Designing a minibinder for a Mycolicibacterium immunity protein

The target is an immunity protein 35 domain-containing protein from Mycolicibacterium, or possibly one domain of it.

Target sequence: MEAAEAISLAAEYVRSRGLNYPTDGLEADRFEAGWSVFAPVEIDANDPLAFLDMPLGRAIFLVGDSGRIEESSSSVPPQQARDAFTARERLAGAGENGELQ

The binder is a helical miniprotein of 71 residues.

Starting design: SPKVMRFIIRTLKDIIDNGAKGLEPDFAKRMLKKARRLLKRVEAAPYLSKYEERVILKGLKNLLKIIKAAN

The two are predicted to dock like this:
């Protein structure tokens, strides 16, 4: 899955659930199982104090290569969140193959 | 990062305690009010992302240049 597709899926997730979160200008960082998608904060370049109003703990969307999405937060250590998501992706894949009578 | 978070907290406290001297009064009032608010939010935050750290560090660097130029 490419970054642009992950961004599109996260934007659709935001719209479909009516979340108060930007759907434009999203950025994506790659990890083992997919993409960490987030909205950069708009900082008024003409106001040297604008950054002091920066929101903390905003949502981050983990978009798996499978297309599955989980909502996380910038208040969670990213390695912890990504590792847990990756384990759930592996388990979901294993469940599909390991379903037995 | 714990180290970067501690640096941000220390720098905000220094701006609050020492940064207003020489600044235009209305600008200084806005700066102190907003810096105290951000400090409270950062101290309460269980974690800052690399993105949040970068934005705050960039803003602090620029603000410290302004403070230095006024003294």
């Amino acid at each position: 899955m490419e970054a642009a597709e992950a961004i599109s899926l996260a934007a659709e997730y935001v719209r479909s659930r009516g979340l108060n979160y930007p759907t434009d200008g999203l950025e994506a960082d790659r990890f083992e199982a997919g993409w960490s998608v987030f909205a950069p904060v708009e900082i008024d370049a003409n106001d040297p104090l604008a950054f002091l109003d920066m929101p903390l703990g905003r949502a981050i969307f983990l978009v798996g290569d499978s297309g599955r999405i989980e909502e996380s937060s910038s208040s969670v250590p990213p390695q912890q969140a990504r590792d847990a998501f990756t384990a759930r992706e592996r388990l979901a894949g294993a469940g599909e193959n390991g379903e037995l009578q | 990062s714990p180290k970067v978070m501690r640096f941000i907290i220390r720098t905000l406290k220094d701006i609050i305690d020492n940064g207003a001297k020489g600044l235009e009064p209305d600008f200084a009032k806005r700066m102190l009010k907003k810096a105290r608010r951000l400090l409270k939010r950062v101290e309460a935050a269980p974690y800052l992302s690399k993105y949040e750290e970068r934005v705050i560090l960039k803003g602090l660097k620029n603000l410290l240049k302004i403070i230095k130029a006024a003294n």

The site spans the target's strand residue F38, a loop-rich stretch from A39 to R58 with a helical section around L49 to D53, and a second segment from S74 to P78. The binder faces it with helix 2, helix 3 and the loop between them. All structures and binding outcomes here are computed, not measured. Each variant is built on the baseline, meaning the best design so far, and compared with it.

1. Q: The binder's L12, in helix 1, only grazes target L52. What does L12A do?

A: Affinity is expected to stay about the same, so the starting design remains the baseline. A12 has no steady target contact, and binder R41 loses its hydrogen bond to the target's L52 backbone. Neither seems to matter much.

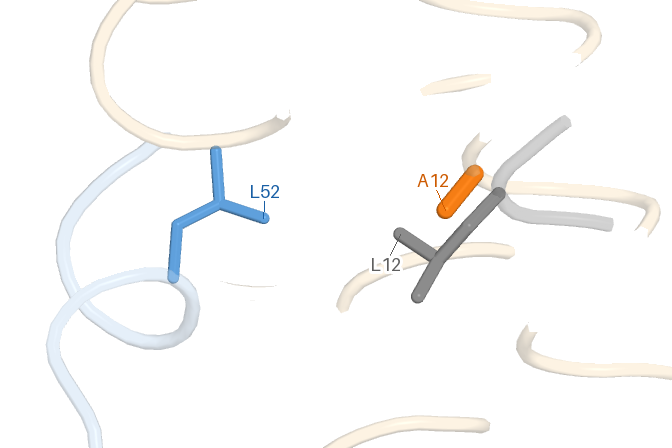
L12A near target L52, with the old side chain in gray, the new one in orange and target residues in blue. Each close-up shows one of several predicted models, with close polar atoms joined by dashes; the text counts only contacts that most of the models share.

2. Q: In the binder's loop, A45 brushes target L56. How does A45Q fare?

A: The substitution is expected to enhance affinity and joins the baseline. Q45 packs against target L56 and hydrogen bonds to S75, although binder Y51 loses contact with target M54. Glutamine's length and polar tip probably let it serve both a greasy neighbor and a polar one.

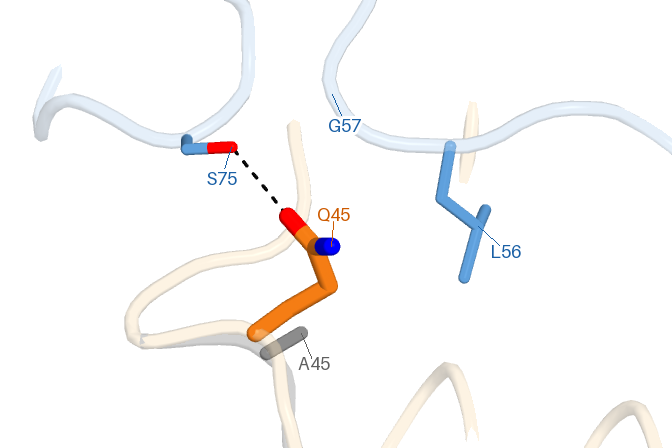
A45Q with target L56, G57 and S75.

3. Q: Binder F27, in helix 2, rests on target P48 and L49. What happens with F27M?

A: No real change in affinity is expected, and F27 stays. Methionine keeps the L49 contact but gives up P48, suggesting that an aromatic ring is optional here.

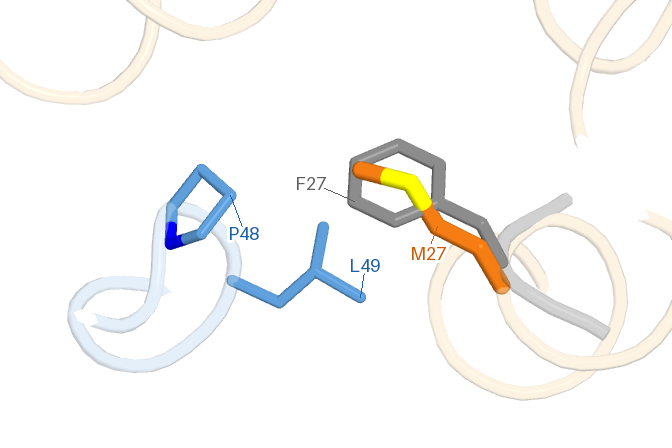
F27M with target P48 and L49.

4. Q: Binder F27 touches target P48 and L49, while L63 in helix 3 touches target L49 and F51. What about F27W together with L63R?

A: This pair is expected to reduce affinity and is dropped. W27 packs only on L49, which R63 hardly reaches. Binder Y51 regains target M54, but binder I56 loses it, I66 leaves target P48, and Q45 loses its bond to target S75. Placing a charge against a hydrophobic patch is a plausible cause, though the tryptophan could also contribute.

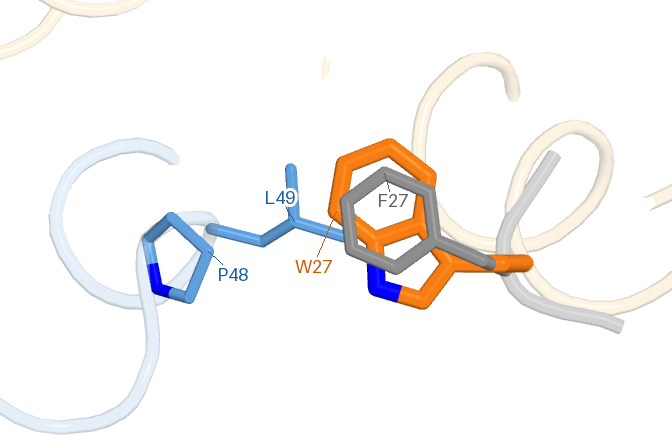
F27W with target P48 and L49.

5. Q: Binder M5, in helix 1, has no steady target contact, and L38, in helix 2, packs on target L52. What comes of M5K with L38F?

A: Together they are expected to enhance affinity, and both are carried forward. K5 stays clear of the target, while the binder's new F38 spans target L52, M54 and L56. Binder V55 also picks up target V41, and binder L48 lets go of target L56. The larger ring plausibly covers this nonpolar surface better, but neither substitution is tested alone.

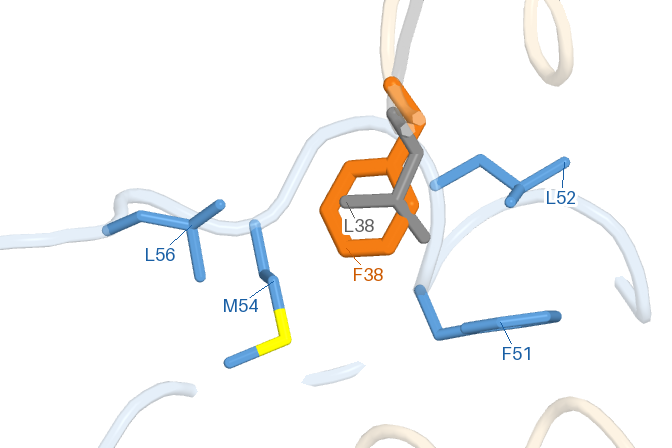
L38F with target F51, L52, M54 and L56.

6. Q: Binder F38 now lies across target L52, M54 and L56, and L60 in helix 3 meets target F51. How do F38I and L60K do together?

A: The variant is expected to reduce affinity, leaving the baseline as it is. I38 reaches only L52, while K60 still packs on F51. Binder L48 recovers target L56, but R41 loses its bonds to the target backbone and V55 loses target V41. Less coverage at 38, a charge beside F51, or both could be responsible.

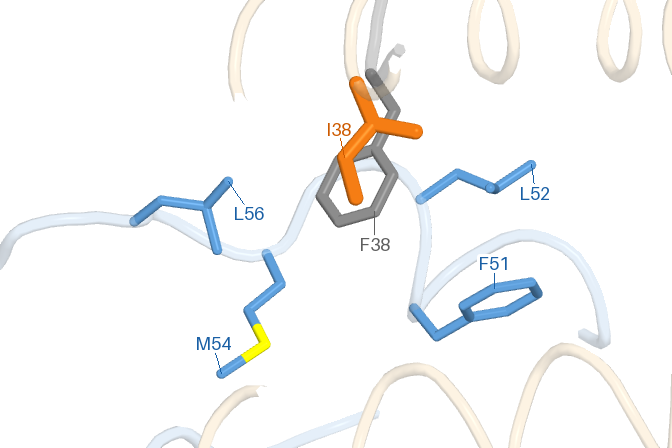
F38I with target F51, L52, M54 and L56.

7. Q: P46, in the binder's loop, sits against target S75. What is the effect of P46E?

A: It is expected to reduce affinity sharply, so proline stays. E46 makes only glancing contact with S75, a small change that hardly explains so large a drop. Proline's restricted backbone may help hold the loop in shape, or the negative charge may be unwelcome.

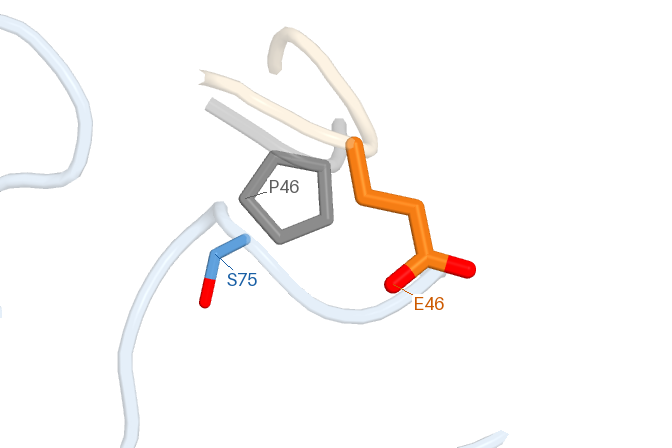
P46E with target S75.

8. Q: Binder N62, in helix 3, makes no steady contact with the target. What does N62R bring?

A: Expected affinity is essentially unchanged, and N62 is retained. R62 does reach the target, hydrogen bonding to its A45 backbone and packing on P48. Perhaps these contacts only repay the cost of pinning down a long, flexible side chain.

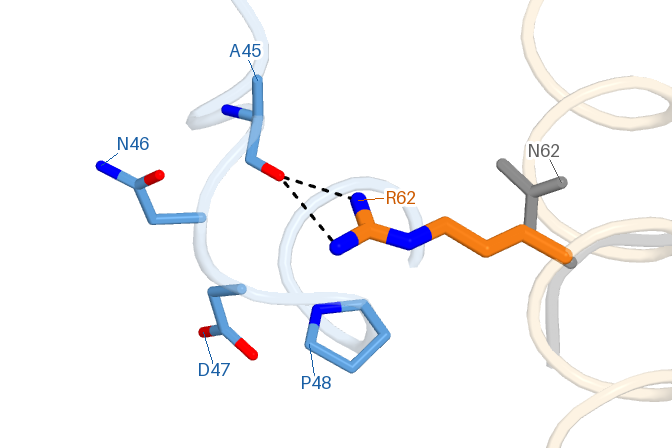
N62R with target A45, N46, D47 and P48.

9. Q: Also in helix 3, binder I56 packs on target M54. How does I56M compare?

A: The two are expected to bind about equally well, so isoleucine remains. M56 touches target M54 and L56, while binder E52 loses its contact with that same leucine. One contact may simply replace another.

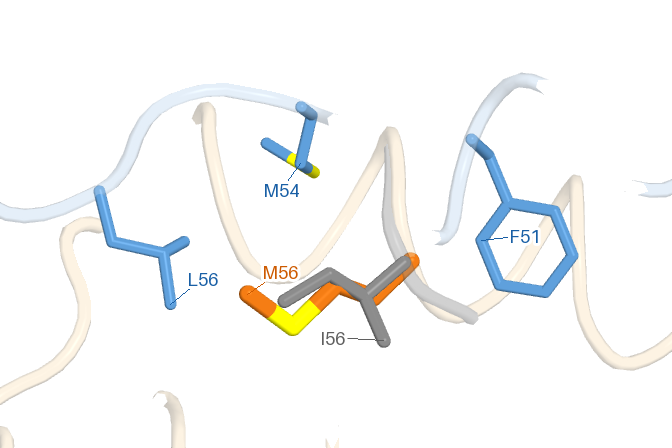
I56M with target F51, M54 and L56.

10. Q: Binder E52, in helix 3, packs on target M54 and L56 and hydrogen bonds to S74 and the G57 backbone. What follows from E52I?

A: A large reduction in affinity is expected, and the variant is set aside. I52 keeps only M54. Binder Q45 gains a bond to target S74, but binder P46 and Y47 lose target S75 and P78, respectively. Glutamate's carboxylate probably anchors this region through hydrogen bonds that an isoleucine side chain cannot make.

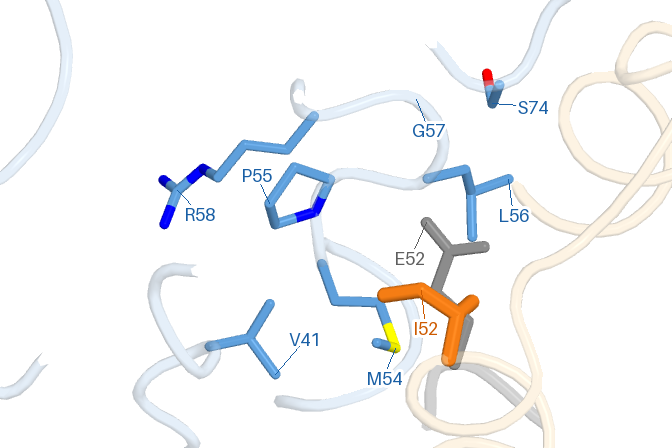
E52I with target M54, L56, G57, S74 and nearby residues.

11. Q: Binder Y51, in helix 3, packs on target F38, P40 and V41 and hydrogen bonds to the V41 backbone. Where does Y51N lead?

A: This substitution is expected to enhance affinity and becomes part of the baseline. N51 keeps the backbone bond and the packing on target F38 and P40, though not on V41. Binder R41 loses its bond to target L52, and P46 loses target S75. The contacts alone don't explain the gain, but a compact amide may make the same backbone bond with less crowding.

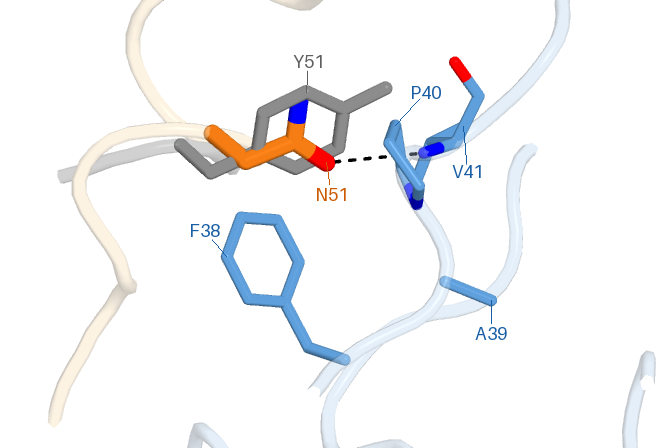
Y51N with target F38, A39, P40 and V41.

12. Q: One helical turn along, binder V55 packs on target V41, I43 and M54. What does V55P do?

A: Proline is expected to reduce affinity, so valine stays. P55 touches only M54, and binder N51 loses both target P40 and its bond to V41. Proline lacks the backbone NH that a helix relies on, so it probably distorts helix 3 as well as offering less packing.

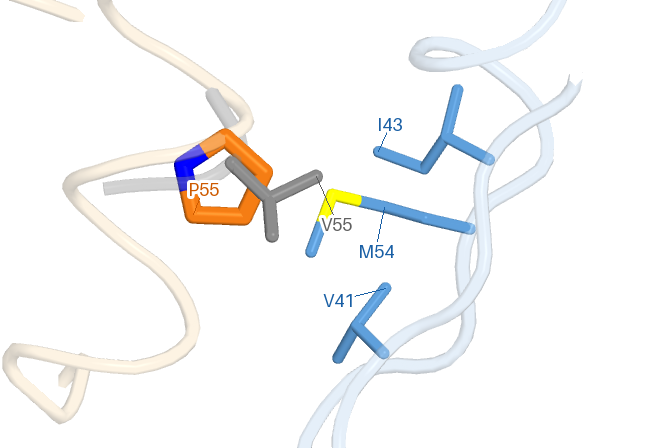
V55P with target V41, I43 and M54.

13. Q: Binder K34, in helix 2, packs on target L52 and D53 and forms a salt bridge with D53. What about K34R?

A: Little difference in affinity is expected, and lysine is kept. R34 forms salt bridges with target D47 and D53, hydrogen bonds to the L49 backbone, and packs on L49 and L52. Binder R30 meanwhile loses its packing on target L49. Either positive residue seems sufficient, and the arginine may partly duplicate the work of R30.

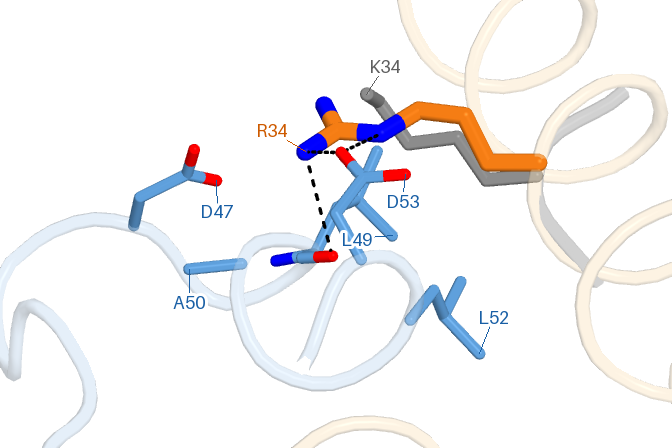
K34R with target D47, L49, A50, L52 and D53.

14. Q: Binder L12 still sits in light contact with target L52. How does L12G fare?

A: It is expected to leave affinity about level and is not adopted. G12 has no steady target contact, while binder R41 regains its bond to the target's L52 backbone. Position 12 appears to contribute little to the interface, although glycine could still destabilize a helix.

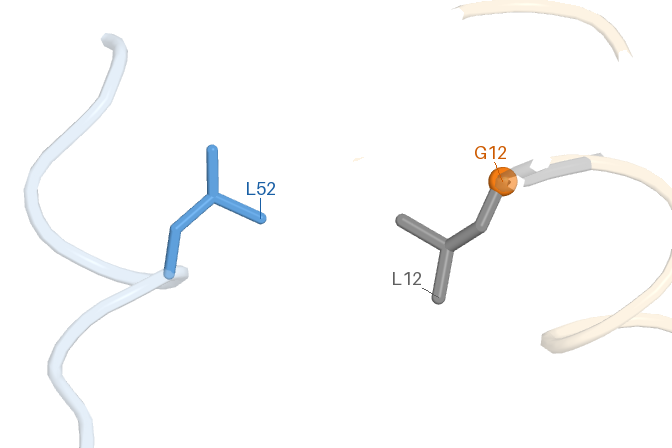
L12G near target L52.

15. Q: Binder N51 packs on target F38 and P40 and hydrogen bonds to the V41 backbone. What happens with N51E?

A: Glutamate is expected to reduce affinity greatly, so N51 remains. E51 has no steady target contact, even though binder R41 and P46 recover target L52 and S75. Tyrosine and asparagine are both neutral and can donate a hydrogen bond. Charged glutamate cannot donate one and is costly to strip of water, which may explain the difference.

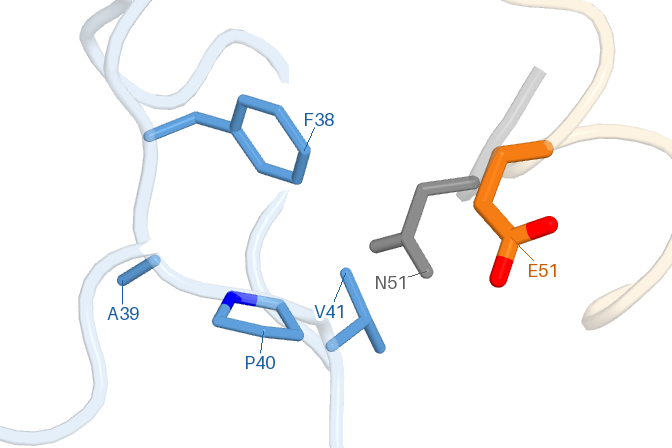
N51E with target F38, A39, P40 and V41.

16. Q: Binder L12 grazes target L52, while R30 in helix 2 forms a salt bridge with target D47 and packs on L49. What do L12I and R30Y do together?

A: Affinity is expected to hold roughly steady, and the baseline stands. I12 has no steady target contact. Y30 packs on L49 without the salt bridge, and binder K34 loses its packing on target D53. The bridge to D47 therefore looks dispensable, at least in this combination.

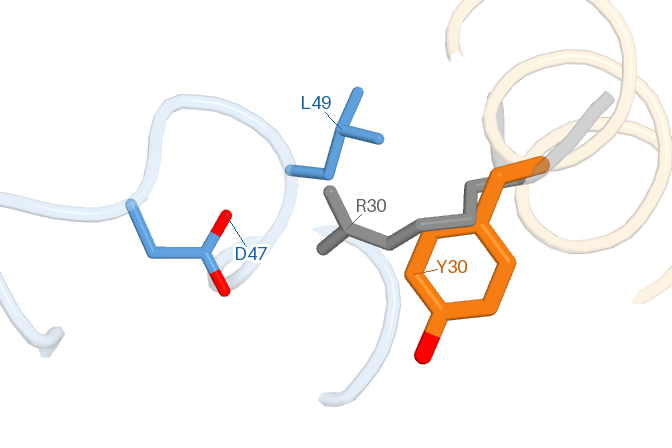
R30Y with target D47 and L49.

The best design overall carries M5K, L38F, A45Q and Y51N. Its interface is predicted with confidence, and it is expected to have much higher affinity than the starting design.

Final design: SPKVKRFIIRTLKDIIDNGAKGLEPDFAKRMLKKARRFLKRVEAQPYLSKNEERVILKGLKNLLKIIKAAN

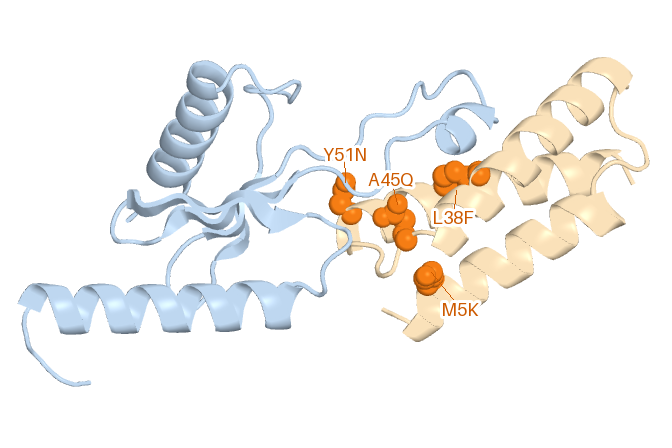
The final complex, with the target in pale blue, the binder in pale orange and side chains that differ from the start as orange spheres.

What does this target want from a binder? The predictions favor broad hydrophobic coverage with a few well-placed polar groups. Phenylalanine at binder position 38, introduced alongside K5, covers target L52, M54 and L56. Binder V55 and I56 meet target M54, while F27, M31, L60, L63 and I66 cover the patch formed by target P48, L49 and F51. Methionine is tolerated at binder positions 27 and 56.

For polar contacts, the predictions favor glutamate at binder position 52, facing target G57 and S74, and a small neutral amide at 51, facing the target's V41 backbone. Lysine or arginine at 34 pairs with target D53. In the binder's loop, they favor glutamine at 45 and proline at 46, beside Y47, which lies along target S75 to P78. Binder positions 12, 30 and 62 appear more forgiving.

The predictions argue against glutamate at binder positions 46 or 51, isoleucine at 52 and proline at 55. Positive charges at 60 or 63 also look risky, though each is tested only alongside another substitution.